Tuning a minibinder against a DUF2835 family protein

The starting design is a 75-residue minibinder that lies against its target, a DUF2835 family protein from Gammaproteobacteria, mainly through an N-terminal loop and a C-terminal strand. Every structure and outcome here is a prediction, with no binding measurements behind it.

Target sequence: MPSIDVIIELSAAQCRAHYAGSVDHVYARSVDGRRVLLPAQALRRVVTRDGVHGVYRLSYDATGRFESLQRLSDSVR

Starting binder: QDSNYKVYIPDRSAAEVLKILKKKGLKSYKEGDFTYYLIDGKLYLKHGDNLFEILDPEADIDPDKPKPVFARRVN

Modelled complex:
């Protein structure tokens, strides 16, 4: 299954802007320097009270359909 | 809607594409399966039958601080 690791840094206020229904996709940077347009609905799976912060593994199928978004290892030790 | 669940992987940032379009005086720029349009000061991204407006494409200008840029489907 294809996957790409993306860096997401969104404040809680920026995440609330998604709930107004004004955006459908987020244009984020991958760890390897590419750009990724991922569904904004995917962020619902990882959003916290502090927003979305970290590196996330984005998985999708062969046709490009979103499957999962998973936070990679916590920076907390 | 199928496009709302799709992942697209262009090779360039929105800020970089906007710079190319403005510097060369172009209205459109194609790279691979992606076509970008600059219309009335707004940047659009097309892939297949899907057209997105890229909101505030200059937000991704700092190479040392990767910020996501928002997009919405317009078709």
């Amino acid at each position: 299954m294809p996957s790409i690791d993306v860096i997401i840094e969104l404040s809680a206020a920026q995440c609330r802007a998604h709930y107004a229904g004004s955006v459908d996709h987020v244009y984020a940077r991958s760890v390897d320097g590419r750009r990724v347009l991922l569904p904004a609905q995917a962020l619902r799976r990882v959003v916290t009270r502090d927003g979305v912060h970290g590196v996330y593994r984005l998985s999708y199928d062969a046709t490009g359909r979103f499957e999962s978004l998973q936070r990679l290892s916590d920076s907390v030790r | 809607q199928d496009s709302n669940y799709k992942v697209y992987i262009p090779d360039r940032s929105a800020a970089e594409v906007l710079k190319i379009l403005k510097k060369k005086g172009l209205k459109s720029y194609k790279e691979g399966d992606f076509t970008y349009y600059l219309i009335d000061g707004k940047l659009y991204l097309k892939h297949g039958d899907n057209l997105f407006e890229i909101l505030d494409p200059e937000a991704d200008i700092d190479p040392d601080k990767p910020k996501p840029v928002f997009a919405r489907r317009v078709n």

In the binder's loop, Tyr5, Val7 and Tyr8 form backbone hydrogen bonds with target Phe66, Gly64 and Leu37. In its strand, Val69 and Ala71 pair with target Tyr27, His25 and Asp24. Each step mutates the incumbent, the best binder so far.

Q: Step 1 is Y8F+L55K. Tyr8 rests on target His25 and Leu37, while Leu55 grazes target Val23. What happens?

A: The variant ranks about the same, and the incumbent stays. Phe8 keeps target Leu37 but leaves His25, suggesting that the tyrosine hydroxyl contributes little.

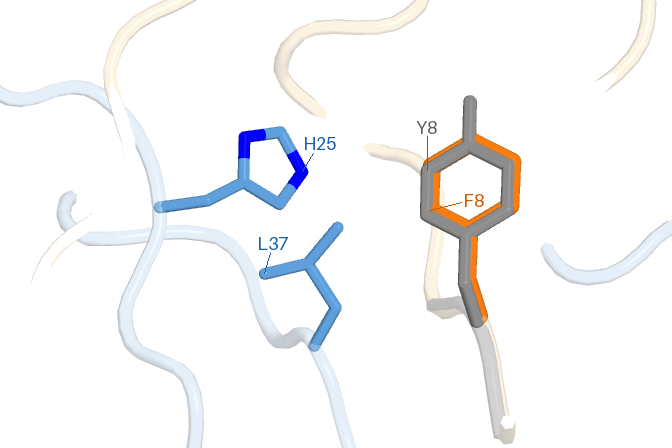
Y8F beside target His25 and Leu37, with the old side chain gray, the new one orange and target residues blue. Each close-up shows one of several predicted models, with close polar atoms joined by dashes; a bond that most other predictions lack is treated as absent in the text.

Q: Asp60 forms a salt bridge with target Arg35, and Ala71 touches target His25. How does D60A+A71L fare?

A: It ranks better and becomes the incumbent. Ala60 gives up the bridge, but Leu71 keeps the backbone pairing and reaches target His25, Tyr27 and Leu37. Extra hydrophobic packing may explain the gain, though neither mutation is tested alone.

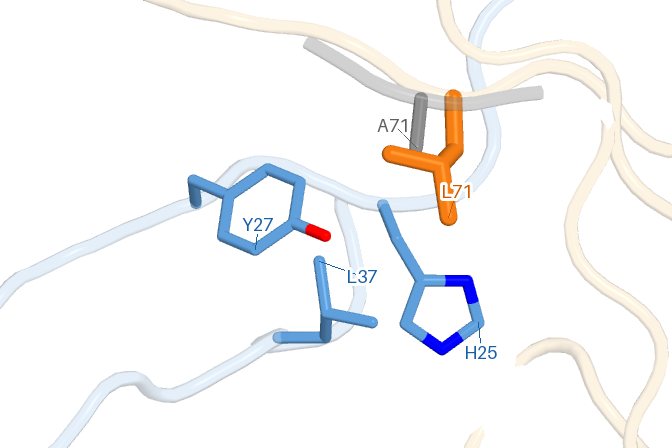
A71L with target His25, Tyr27 and Leu37.

Q: What about Y36I+V69L? Tyr36 skims target Tyr27, which binder Val69 holds through both backbone and side chain.

A: The pair is far inferior by the score, and the model cannot place it reliably. Losing the strand-friendly valine may disturb the pairing, or binder Tyr36 may support the fold.

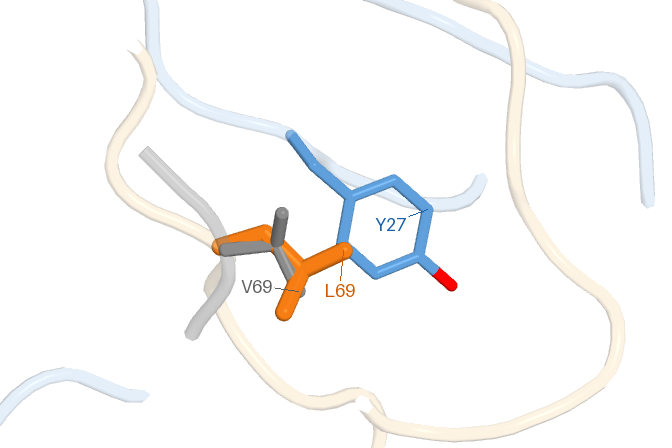
V69L next to target Tyr27.

Q: Step 4 makes K6S+E16Y+P68L. Lys6 contacts target His25, Thr63 and Gly64, Glu16 bridges to target Arg35, and Pro68 sits on target Leu10 and Gln14. Where does it land?

A: It ranks far worse. Ser6 retains only the backbone bond to target His25, the salt bridge disappears, and Leu68 shifts toward target Val26 and Ala28. The polar losses plausibly outweigh the new packing.

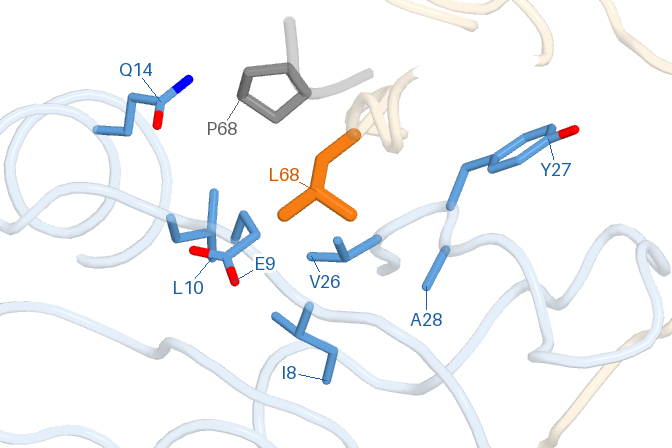
P68L among target Leu10, Gln14, Val26 and Ala28.

Q: Tyr8 lies on target His25 and Leu37, and Pro10 on target Arg35 and Leu37. What does Y8F+P10I do?

A: By the model, it is far less likely to bind. Ile10 adds a backbone bond to target Arg35 and touches target Tyr27, but binder Ala14 and Leu71 lose that ring. Since Y8F seems tolerated in step 1, suspicion falls on losing proline's rigidity.

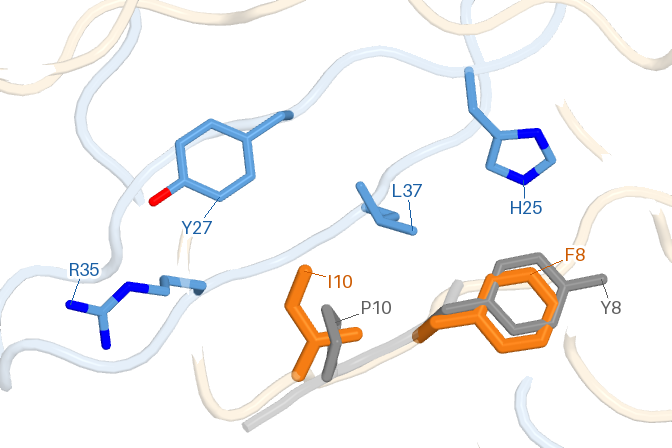
Y8F+P10I with target His25, Tyr27, Arg35 and Leu37.

Q: Tyr5 leans on target Gln41, and Leu45 just reaches target Leu37. How does Y5W+L45W compare?

A: It ranks far worse. Trp5 spreads over target Pro39, Gln41, Ala42 and Phe66, and Trp45 meets target Leu37, yet binder Ala14 and Leu71 again leave target Tyr27. The bulky rings may push the interface out of place.

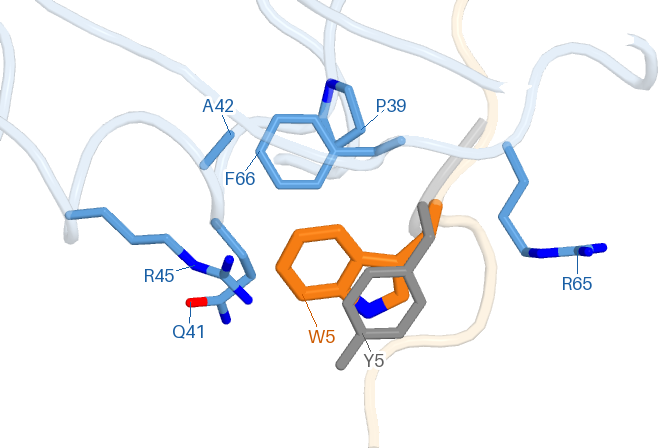
Y5W near target Pro39, Gln41, Ala42 and Phe66.

Q: Step 7 is Y5G+A14P, changing the tyrosine on target Gln41 and the alanine on target Tyr27. What follows?

A: This design is superior by the score and takes over as incumbent. Gly5 keeps the backbone bond to target Phe66, while binder Pro14 and Ser13 both touch target Tyr27, which binder Leu71 releases. Proline may steady the start of its helix, but the two effects cannot be separated.

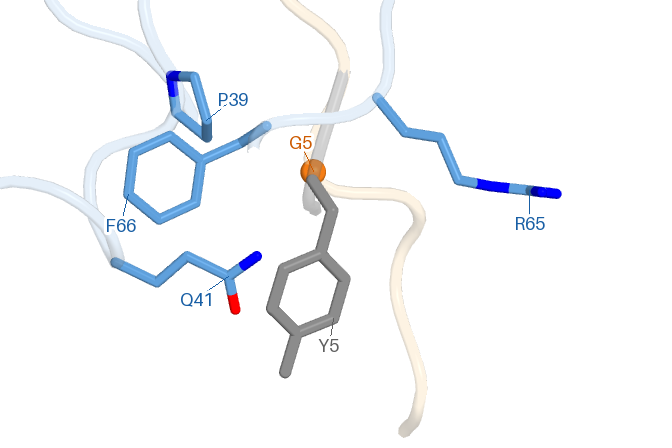
Y5G near target Pro39, Gln41, Arg65 and Phe66.

Q: Val7 nestles against target Leu58, Tyr60 and Phe66, Arg12 brushes target Arg35, and Leu71 covers target His25 and Leu37. What comes of V7S+R12A+L71D?

A: Binding is far less likely, by the model, and no dependable pose emerges. Putting polar groups into two hydrophobic sites is the probable cause.

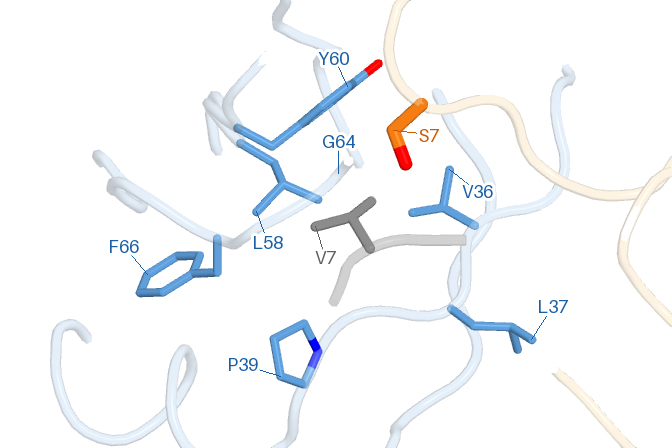
V7S, laid onto the incumbent's pose, with target Leu58, Tyr60 and Phe66.

Q: How about Y8L+D49N? Tyr8 touches target His25 and Leu37, whereas Asp49 has no lasting target contact.

A: It is about level by the score and is not kept. Leu8 holds target Leu37 through backbone and side chain, so an aromatic ring seems optional here.

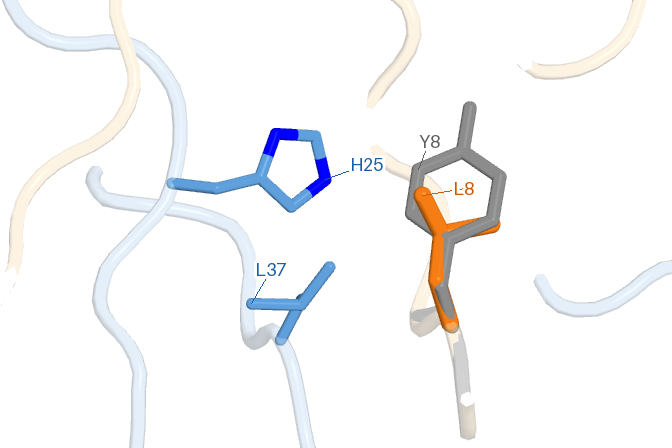
Y8L beside target His25 and Leu37.

Q: Step 10, K6H+L71I, replaces the lysine at target His25, Thr63 and Gly64 and the leucine on target His25 and Leu37. Does it matter?

A: It ranks far worse. Both new residues keep the old contacts, although binder Phe52 loses target Asp24 and binder Pro68 loses target Gln14. The contacts do not explain so large a drop.

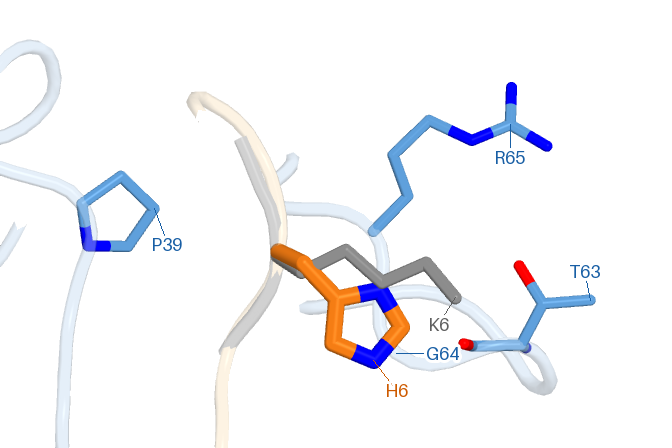
K6H with target Pro39, Thr63, Gly64 and Arg65.

Q: Arg12 and Leu45 only graze target Arg35 and Leu37, respectively. What is the effect of R12K+L45F?

A: The result is inferior by the score. Lys12 stays peripheral, and Phe45 now presses on target Leu37. As in step 6, a larger residue here may crowd its neighbours.

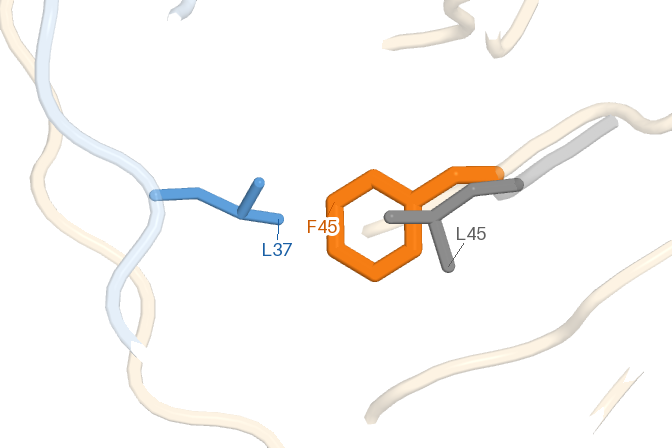
L45F next to target Leu37.

Q: Lys6 hydrogen-bonds to the backbone of target Thr63, and Pro10 lies against target Arg35 and Leu37. How does K6T+P10D do?

A: By the model, it is much less likely to bind. Thr6 loses target Thr63 and Gly64, and Asp10 trades its packing for a backbone bond to target Arg35. Lysine's reach and proline's nonpolar ring may both be missed.

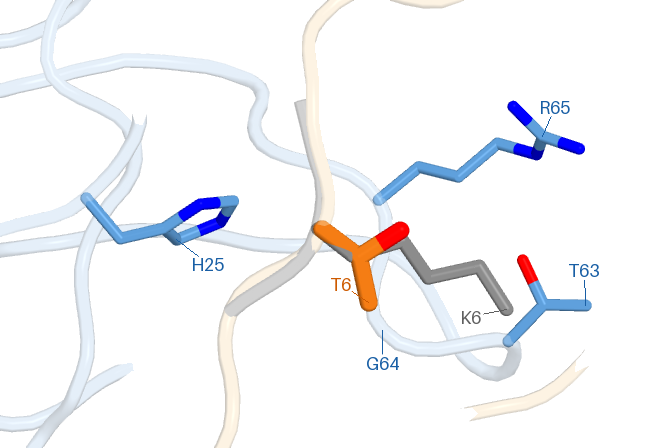
K6T with target His25, Thr63, Gly64 and Arg65.

Q: Step 13 is Y8V+F52D. Tyr8 meets target His25 and Leu37, and Phe52 meets target Asp24 and His25. What happens?

A: It is far inferior by the score. Val8 still holds target Leu37, but Asp52 puts a negative charge beside target Asp24, probably replacing packing with repulsion.

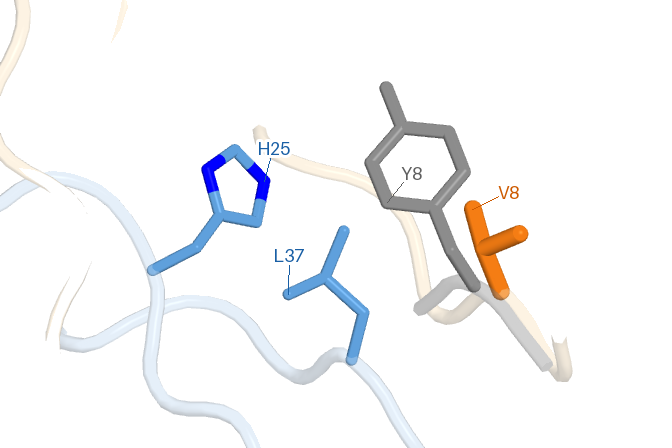
Y8V beside target His25 and Leu37.

Q: A60D+L71A reverses step 2. Ala60 scarcely touches target Tyr27, while Leu71 rests on target His25 and Leu37. Where does it rank?

A: It ranks worse. The salt bridge to target Arg35 returns, but Ala71 keeps only backbone bonds and binder Pro10 loses its packing. Nonpolar contact appears to be worth more than this bridge.

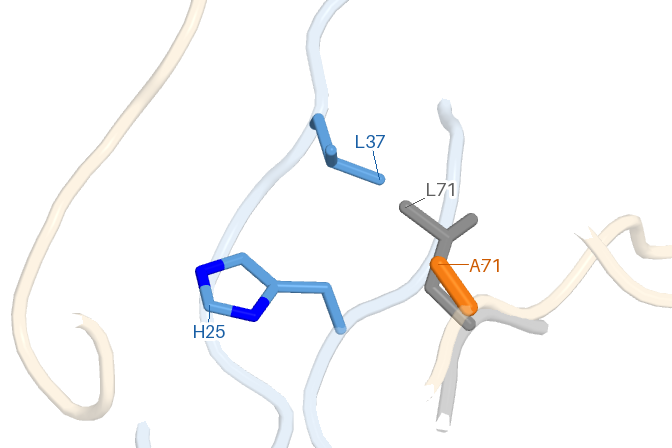
L71A with target His25 and Leu37.

Q: What about Y8L+N50S+D62N? Tyr8 sits on target His25 and Leu37, and neither binder Asn50 nor Asp62 has a steady partner on the target.

A: It is more likely to bind, by the model, and becomes the incumbent. Leu8 holds target Leu37, while binder Ser50 and Asn62 stay off the interface. Y8L is also in the tie at step 9, so the other mutations may help indirectly, but the contacts do not show how.

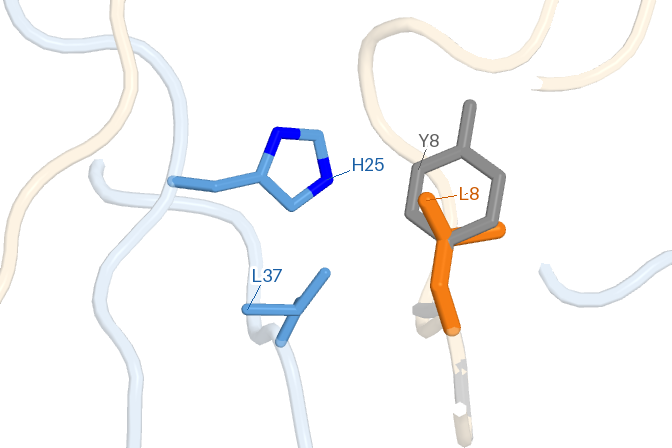
Y8L with target His25 and Leu37.

Q: Step 16 makes N4Q+L45F+R72P. All three residues touch lightly: Asn4 at target Asp24 and His25, Leu45 at target Leu37, and Arg72 at target Gly21, Ser22 and Asp24. What results?

A: The variant ranks far worse, with no reliable placement. Proline lacks a backbone NH and may break the pairing strand, and L45F is already suspect from step 11.

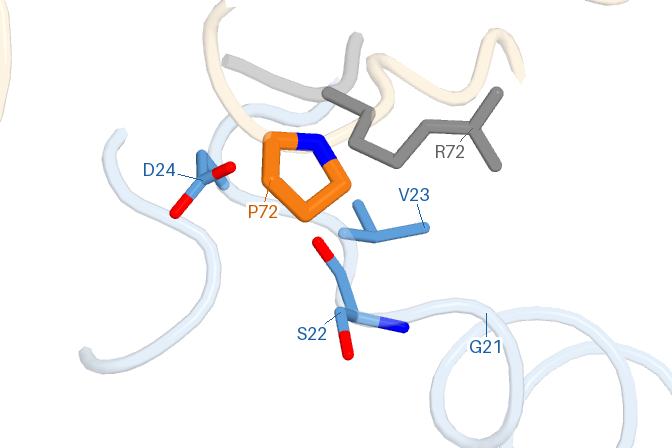
R72P, laid onto the incumbent's pose, with target Gly21, Ser22, Val23 and Asp24.

Q: Val7 fits against target Leu58 and Tyr60, Asp11 skims target Arg35, and Arg73 bonds through its backbone to target Asp24. How does V7S+D11I+R73K fare?

A: It is far inferior by the score, and its pose is uncertain. Both designs containing V7S end this way, which points to the valine's hydrophobic packing without isolating it.

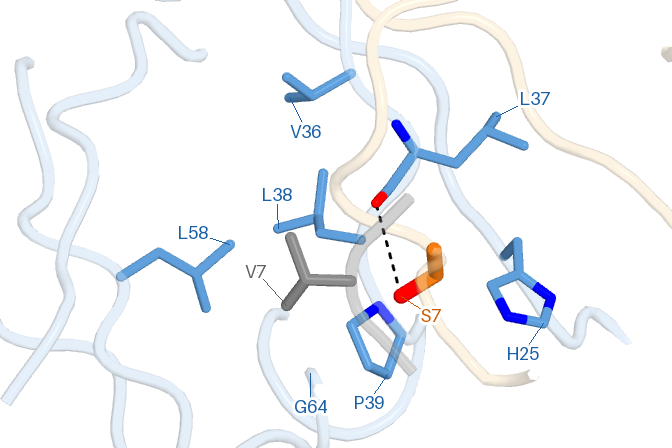
V7S among target Val36, Leu37, Leu58 and Gly64.

Q: Leu8 contacts target Leu37, and Ser13 contacts target Tyr27. What does L8F+S13H bring?

A: It ranks far worse. Phe8 adds target His25 and His13 stays on target Tyr27, but binder Glu16 loses its bridge to target Arg35. Given step 1, the larger histidine is the likelier cause.

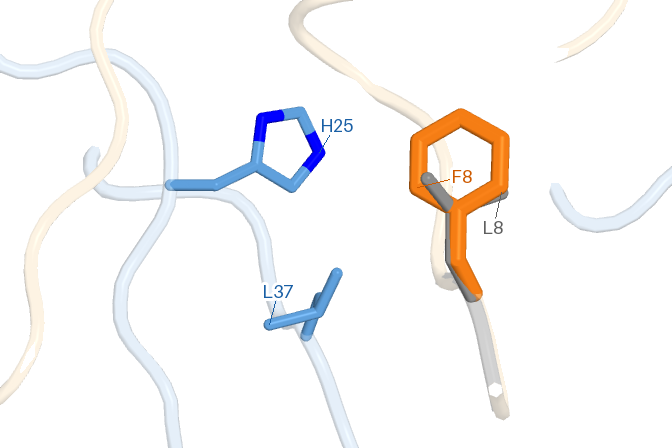
L8F beside target His25 and Leu37.

The best design is the incumbent from step 15, carrying Y5G+Y8L+A14P+N50S+D60A+D62N+A71L. It ranks far better than the start, and its interface is predicted with confidence.

Final binder: QDSNGKVLIPDRSPAEVLKILKKKGLKSYKEGDFTYYLIDGKLYLKHGDSLFEILDPEAAINPDKPKPVFLRRVN

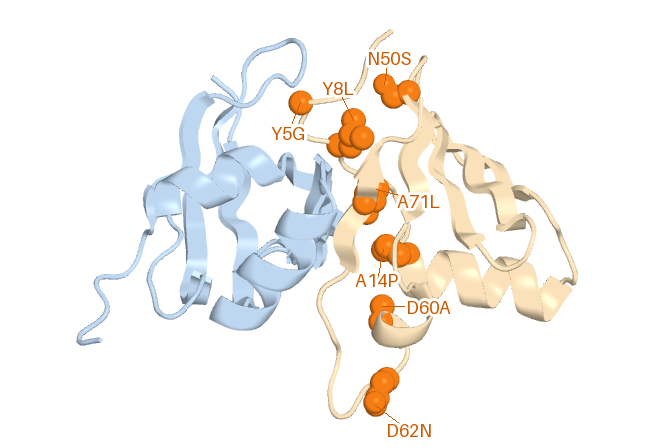
The final complex, with the target pale blue, the binder pale orange and side chains that differ from the start as orange spheres.

Against this target, the predictions favor two stretches of backbone pairing supported by closely fitted nonpolar side chains. In the binder's loop, that means Val7 against target Leu58 and Tyr60, a hydrophobic residue such as leucine at position 8 on target Leu37, and Pro10 on target Arg35 and Leu37. Position 5 can manage with backbone alone, while every design that replaces Lys6 ranks far worse, always alongside other mutations.

In the binder's strand, they favor Val69 on target Tyr27 and Leu71 on target His25 and Leu37. Between them, the never-mutated Phe70 sits among target Leu10, His18, Val23 and Val26. Support comes from compact Ser13 and Pro14 at target Tyr27, Glu16 at target Arg35, and Phe52 at target His25.

Because mutations come in groups, the warnings are inferences. The predictions favor avoiding polar residues at binder positions 7 and 71, negative charge beside target Asp24, large rings at binder position 45, and proline within the pairing strand.